The target was glutaredoxin, a small thiol–disulfide redox protein. Its site was a mostly helical surface bordered by loop residues, and the binder was a nanobody (VHH).

Target sequence: MSQVVVYSSDWCPYCMRAKALLEKKGVAFEEIKVDGKPQVRAEMAQKAGRTSVPQIWIGTRHIGGCDDLFALERAGKLDALLSA

Starting nanobody: QVQLVESGGGLVQAGGSLRLSCAASGLTDDDFISAWFRRAPGKEREFVAAISWSGRLKYYADSVKGRFTISRDHAKNTVSLQMNSLRPEDTAVYYCAAIPIEPPDENADFEDIRYWGQGTRVTVSA

A model of the two together, with the target as the first chain:
Amino acid sequence: MSQVVVYSSDWCPYCMRAKALLEKKGVAFEEIKVDGKPQVRAEMAQKAGRTSVPQIWIGTRHIGGCDDLFALERAGKLDALLSA
Amino acid sequence: QVQLVESGGGLVQAGGSLRLSCAASGLTDDDFISAWFRRAPGKEREFVAAISWSGRLKYYADSVKGRFTISRDHAKNTVSLQMNSLRPEDTAVYYCAAIPIEPPDENADFEDIRYWGQGTRVTVSA
């Protein structure tokens, strides 16, 4: 079962939607808050190639943000990634 | 036919407490985030707190962290906002909202909140 990591901030509508989808799937995830932590946000930006939250990994695979996560769900591909 | 009805507003002195409740009907699945917003006189509506269906994911505006607590009671189908250490700047009409987790269209925008209550007035006197 692949580890899921979500970089997020406190008030972040897209972060809430992404986490709610993962919660609906019954998936445990590690949340890394970027608020007030410029080193953590820089680490996320380097790993993701993006500065915005959320950023989501399933195992070593960078999924992207909220839109990317929901695109996988609409395509019927998210469950397989979560269980790989 | 989603309906959201707020209650529990009133007049309270600074430092006091109030508990707001939002009774929901027509919400029969787990695809919604419940939230509280408020509108102070002369200001735009602002985010206060949000809670996931399970109750495990909670969010607070910085201005209320440590003072307000959001909770959900599945048996009563209600969402509550416990407001402690109230300040005059908390004076506002408080609105309950239900926010679908899936975007309403392909323009995935959280600000498209579909369901609002009528509001309950909270006045905090100095």

All structures and binding effects came from computation rather than measurement. Residues are numbered sequentially along each chain, not by an antibody scheme.

In the starting model, the nanobody's CDR1 met target M16, A20 and K24, CDR2 gathered around target M16, K19 and E23, and CDR3 reached target R17, A20 and F70. The framework lay against target D10 and W11. Each candidate made one change to the working design, the best design up to that point.

## Candidate 1: F110→Y

Predicted affinity for F110→Y was essentially unaltered. In CDR3, F110 had rested against target R17. The tyrosine variant could not be placed reliably, leaving the role of its added hydroxyl unknown, and phenylalanine stayed.

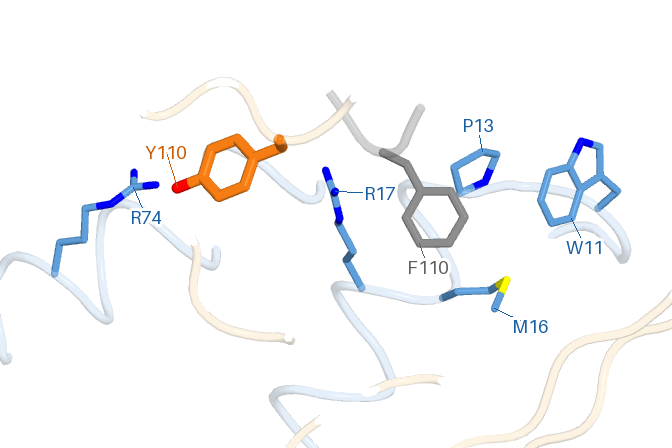
F110→Y laid onto the earlier design's pose, with the old side chain gray, the new one orange and target W11, P13, M16, R17 and R74 blue. Throughout, dashed lines are the polar contacts of just the one model drawn; the text follows the consensus of the predictions, so the two can differ.

## Candidate 2: L57→M

The L57→M variant was expected to bind on par with the working design. Methionine lay against target K19 and E23 as the CDR2 leucine had, suggesting that either hydrophobic chain could cover their aliphatic portions. Leucine was retained.

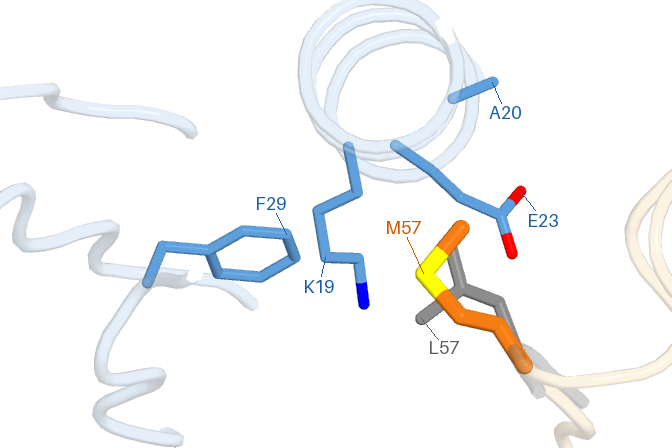
L57→M with target K19, A20, E23 and F29.

## Candidate 3: E102→M

With E102→M, modelled affinity remained about the same. This CDR3 position kept its contact with target F70 and added target E73, while binder P103 reached target R17. The extra contacts brought no evident advantage, and the change was dropped.

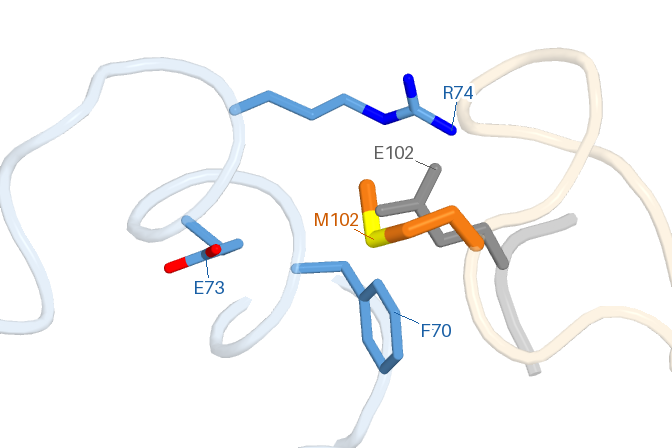
E102→M beside target F70, E73 and R74.

## Candidate 4: P100→A

The computed effect of P100→A on binding was negligible. The CDR3 proline had only grazed target R17, whereas alanine formed a backbone hydrogen bond to it. Elsewhere, binder A50 left target M16, and binder D62 moved away from the like-charged target D10. Gains and losses may have cancelled, and proline stayed.

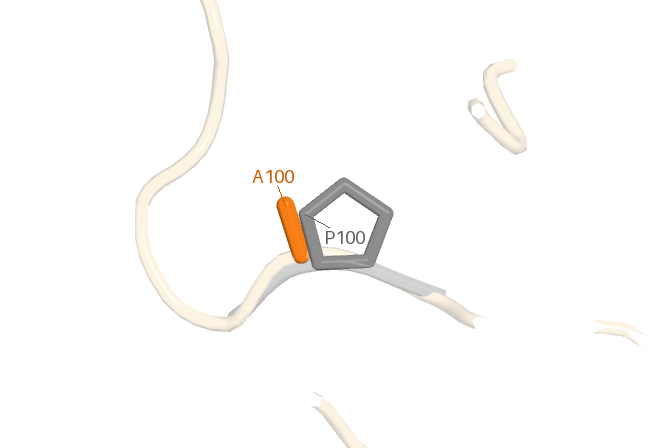
P100→A, with no target residue close enough to be drawn.

## Candidate 5: F110→E

F110→E amounted to a predicted gain for binding. Phenylalanine had leaned on target R17, while glutamate settled against target P13. An acidic group may suit the neighborhood of an arginine, although this model showed no salt bridge between them. The change entered the working design.

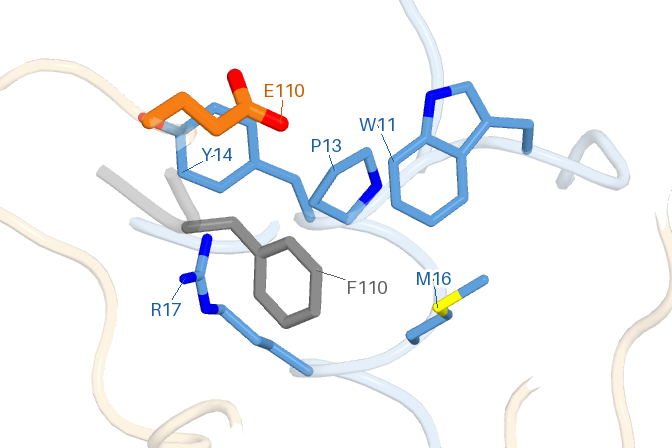
F110→E among target W11, P13, Y14, M16 and R17.

## Candidate 6: R56→Q

Predicted affinity was little altered by R56→Q. In the working design, R56 of CDR2 formed a salt bridge with target E23, which glutamine merely brushed. That ion pair apparently contributed little net binding, and the change was not kept.

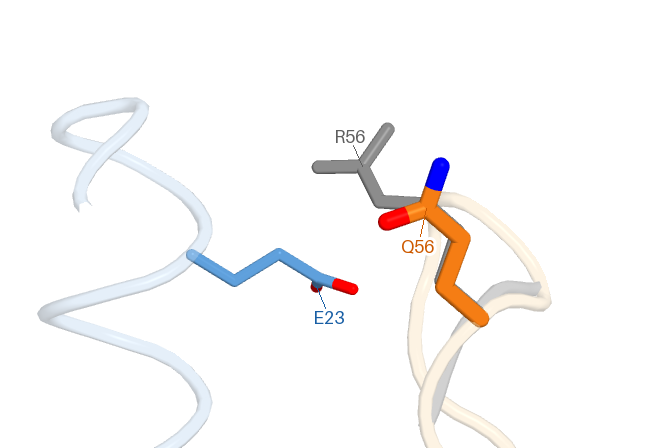
R56→Q near target E23.

## Candidate 7: Y59→N

The Y59→N variant was expected to bind about as well as the working design. The CDR2 tyrosine had covered target M16 and K19. Asparagine instead hydrogen-bonded to the backbone of target D10, and binder F47 lost touch with target M16. The polar contact may have offset the lost packing, but tyrosine remained.

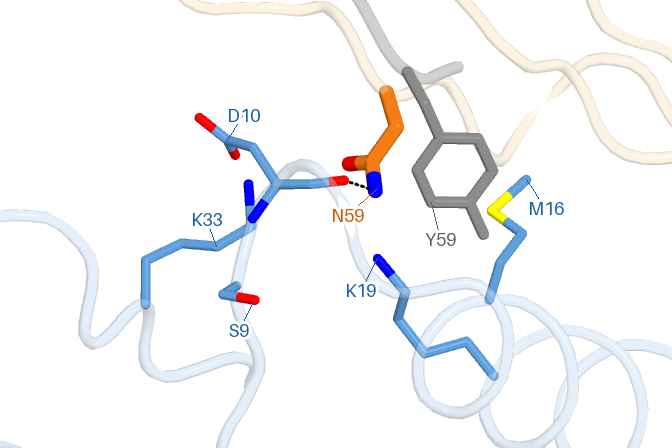
Y59→N with target S9, D10, M16, K19 and K33.

## Candidate 8: P103→F

With P103→F, modelled affinity diminished. The CDR3 proline had nestled against target Y14 and F70, and the variant had no dependable placement. A larger ring may have crowded that space, or the loop may have needed proline's rigidity. The change was discarded.

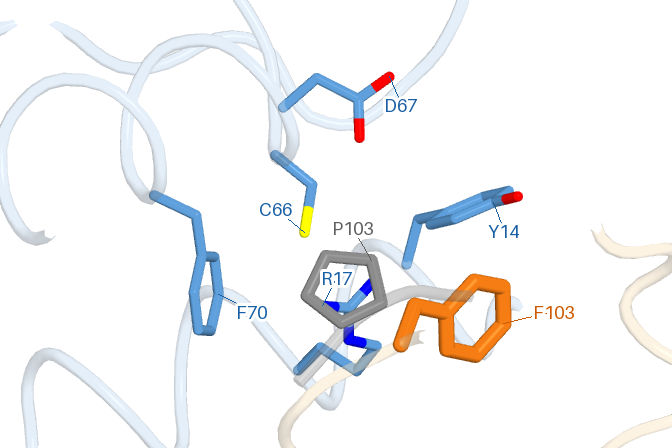
P103→F among target Y14, R17, C66, D67 and F70.

## Candidate 9: S54→Y

The computed effect of S54→Y on binding was favorable. The CDR2 serine had hydrogen-bonded to target E23. Tyrosine made a backbone hydrogen bond there and also lay across target E23 and K24, plausibly burying more helix surface. Binder R56 gained packing and a backbone hydrogen bond with target E23, and binder P103 reached target C66. Although binder F37 lost target W11, and binder F47 and A50 lost target M16, the change was carried forward.

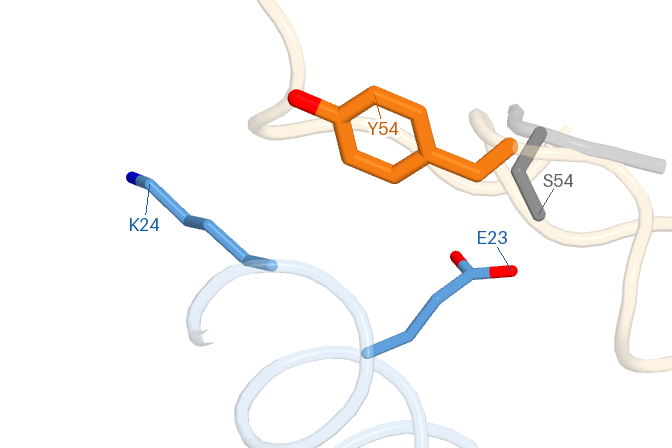
S54→Y beside target E23 and K24.

## Candidate 10: P104→E

P104→E amounted to a large predicted loss for binding. The CDR3 proline had lightly touched target Y14 and R17, whereas glutamate held no lasting contact. Binder D112 gained a salt bridge to target R17, but binder P103 left target Y14 and C66, and binder Y54 lost its backbone hydrogen bond. Proline, which probably shaped the loop, was kept.

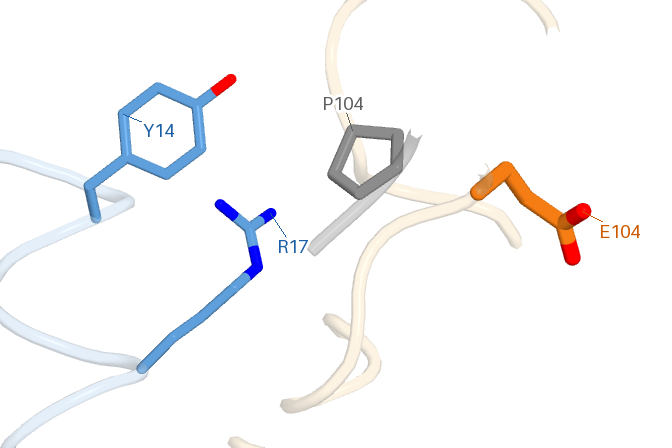
P104→E near target Y14 and R17.

## Candidate 11: L57→T

Predicted affinity was compromised by L57→T. Leucine had spanned target K19 and E23, but threonine scarcely reached the latter. Binder Y54 also lost target K24, though binder I33 and F37 gained target R17 and W11, respectively. Since methionine had been tolerated, this CDR2 position seemed to need a longer nonpolar chain. Leucine stayed.

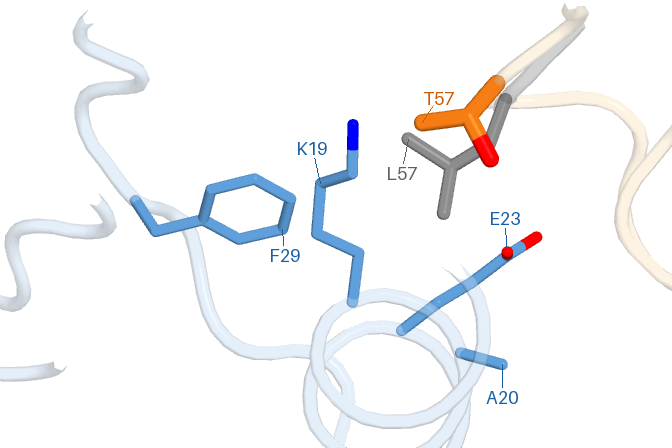
L57→T with target K19, A20, E23 and F29.

## Candidate 12: E102→W

The E102→W variant was expected to bind far more strongly than the working design. The CDR3 glutamate had contacted target F70 and formed a salt bridge with target R74. Tryptophan gave up that bridge and spread over target F70, E73 and R74, while binder F37, F47 and P104 engaged target W11, M16 and Y14, respectively. Methionine had made no difference in an earlier background, so the broad aromatic face probably mattered more than removal of the charge. Tryptophan was adopted.

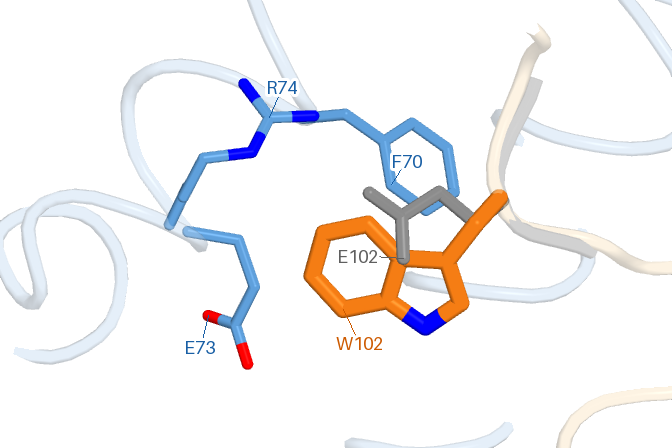
E102→W beside target F70, E73 and R74.

## Candidate 13: W53→R

With W53→R, modelled affinity fell sharply. Both CDR2 side chains only skimmed target E23, so direct contacts did not explain the result. Binder D30 lost its packing and salt bridge with target K24 as binder D31 moved against that lysine, and binder Y54 lost its backbone hydrogen bond. Tryptophan may have braced CDR1 and CDR2, and it was retained.

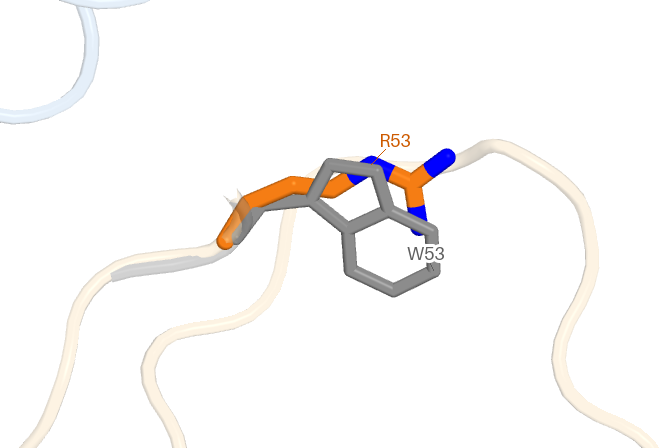
W53→R, with no target residue near enough to be drawn.

## Candidate 14: Y54→N

The computed effect of Y54→N on binding was strongly unfavorable. The CDR2 tyrosine had covered target E23 and K24, with a backbone hydrogen bond to the former. The variant's placement was uncertain, so loss of the ring's packing was only a possible cause. Tyrosine stayed.

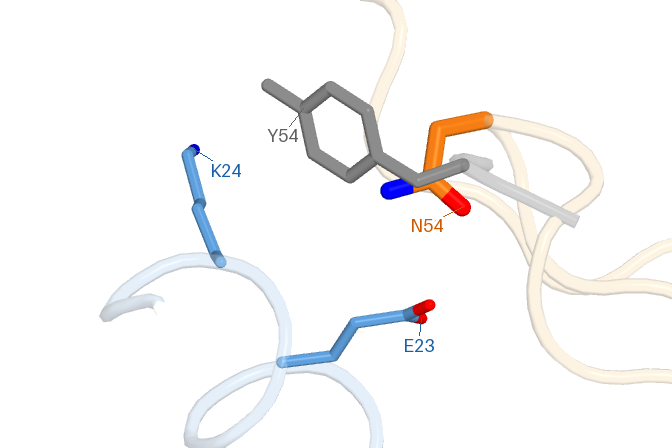
Y54→N with target E23 and K24.

## Candidate 15: P104→T

P104→T represented a large loss in predicted binding. Proline by then sat against target Y14, whereas threonine found no stable partner. Binder I101 lost its backbone hydrogen bond to target R17, and binder D30 parted from target K24. As with glutamate, the wider disruption suggested that proline organized CDR3, and the change was rejected.

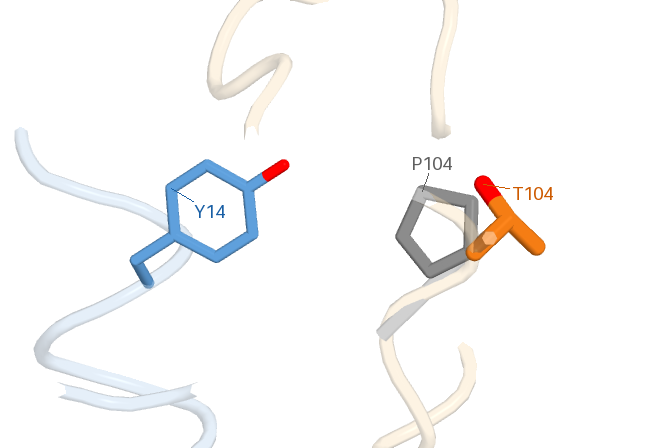
P104→T near target Y14.

## Candidate 16: S52→H

Predicted affinity was severely compromised by S52→H. The small CDR2 serine had hydrogen-bonded to target E23. No reliable arrangement emerged for the variant, but an imidazole ring may have been too bulky to preserve that geometry. Serine was kept.

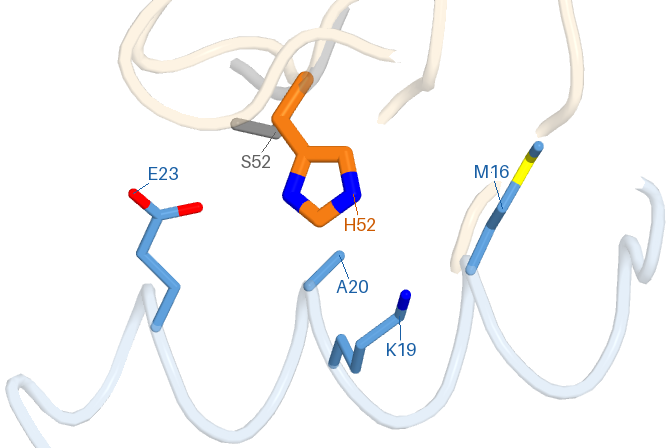
S52→H among target M16, K19, A20 and E23.

## Candidate 17: I101→K

The I101→K variant was expected to bind far more weakly than the working design. The CDR3 isoleucine had fitted against target A20 and F70 and made a backbone hydrogen bond to target R17. The variant could not be positioned with confidence, but lysine would plausibly bring a positive charge into a nonpolar patch near target R17 and K24. Isoleucine remained.

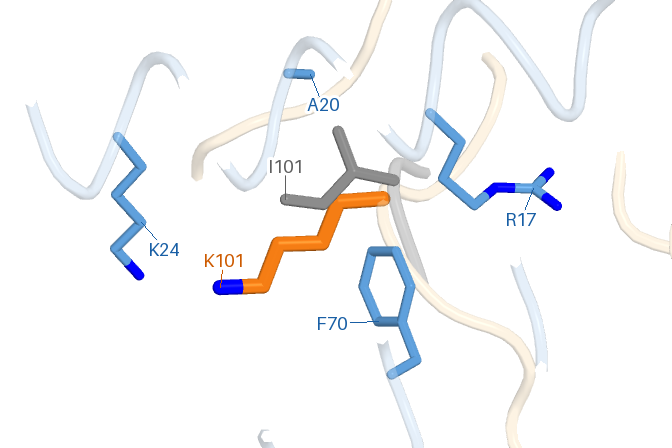
I101→K among target R17, A20, K24 and F70.

## Final design

The best design overall was candidate 12, carrying S54→Y/E102→W/F110→E. It was predicted to bind far better than the starting nanobody, through a confidently modelled interface.

Final nanobody: QVQLVESGGGLVQAGGSLRLSCAASGLTDDDFISAWFRRAPGKEREFVAAISWYGRLKYYADSVKGRFTISRDHAKNTVSLQMNSLRPEDTAVYYCAAIPIWPPDENADEEDIRYWGQGTRVTVSA

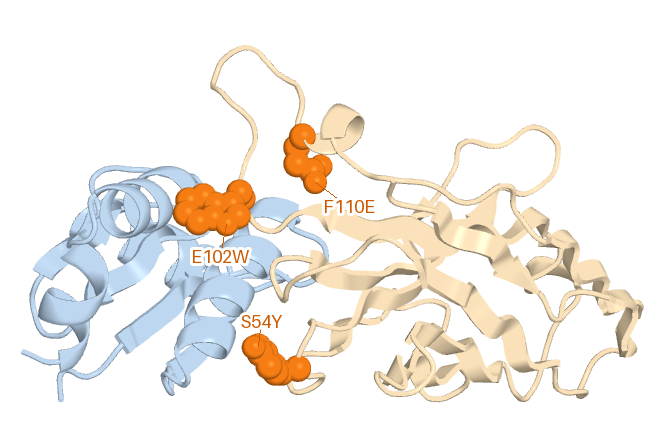
The whole final complex, with the target pale blue, the binder pale orange and the side chains changed by S54→Y/E102→W/F110→E as orange spheres.

## What the target wanted from a binder

The predictions favored broad aromatic side chains on the target's helices, with binder W102 over target F70, E73 and R74, and binder Y54 across target E23 and K24. They also favored glutamate at binder position 110, which in the final model touched target P13 and Y14 and formed a salt bridge with target R17.

Around these, the models preferred a small hydrogen-bonding residue at binder position 52, leucine or methionine at 57, and a hydrophobic residue at 101. Binder W53, P103 and P104 were best preserved, probably in part for loop shape, so sparse contact did not mean a position was free to change. The predictions argued against replacing those residues, adding bulk at 52, shortening 54 or 57, or placing a positive charge at 101.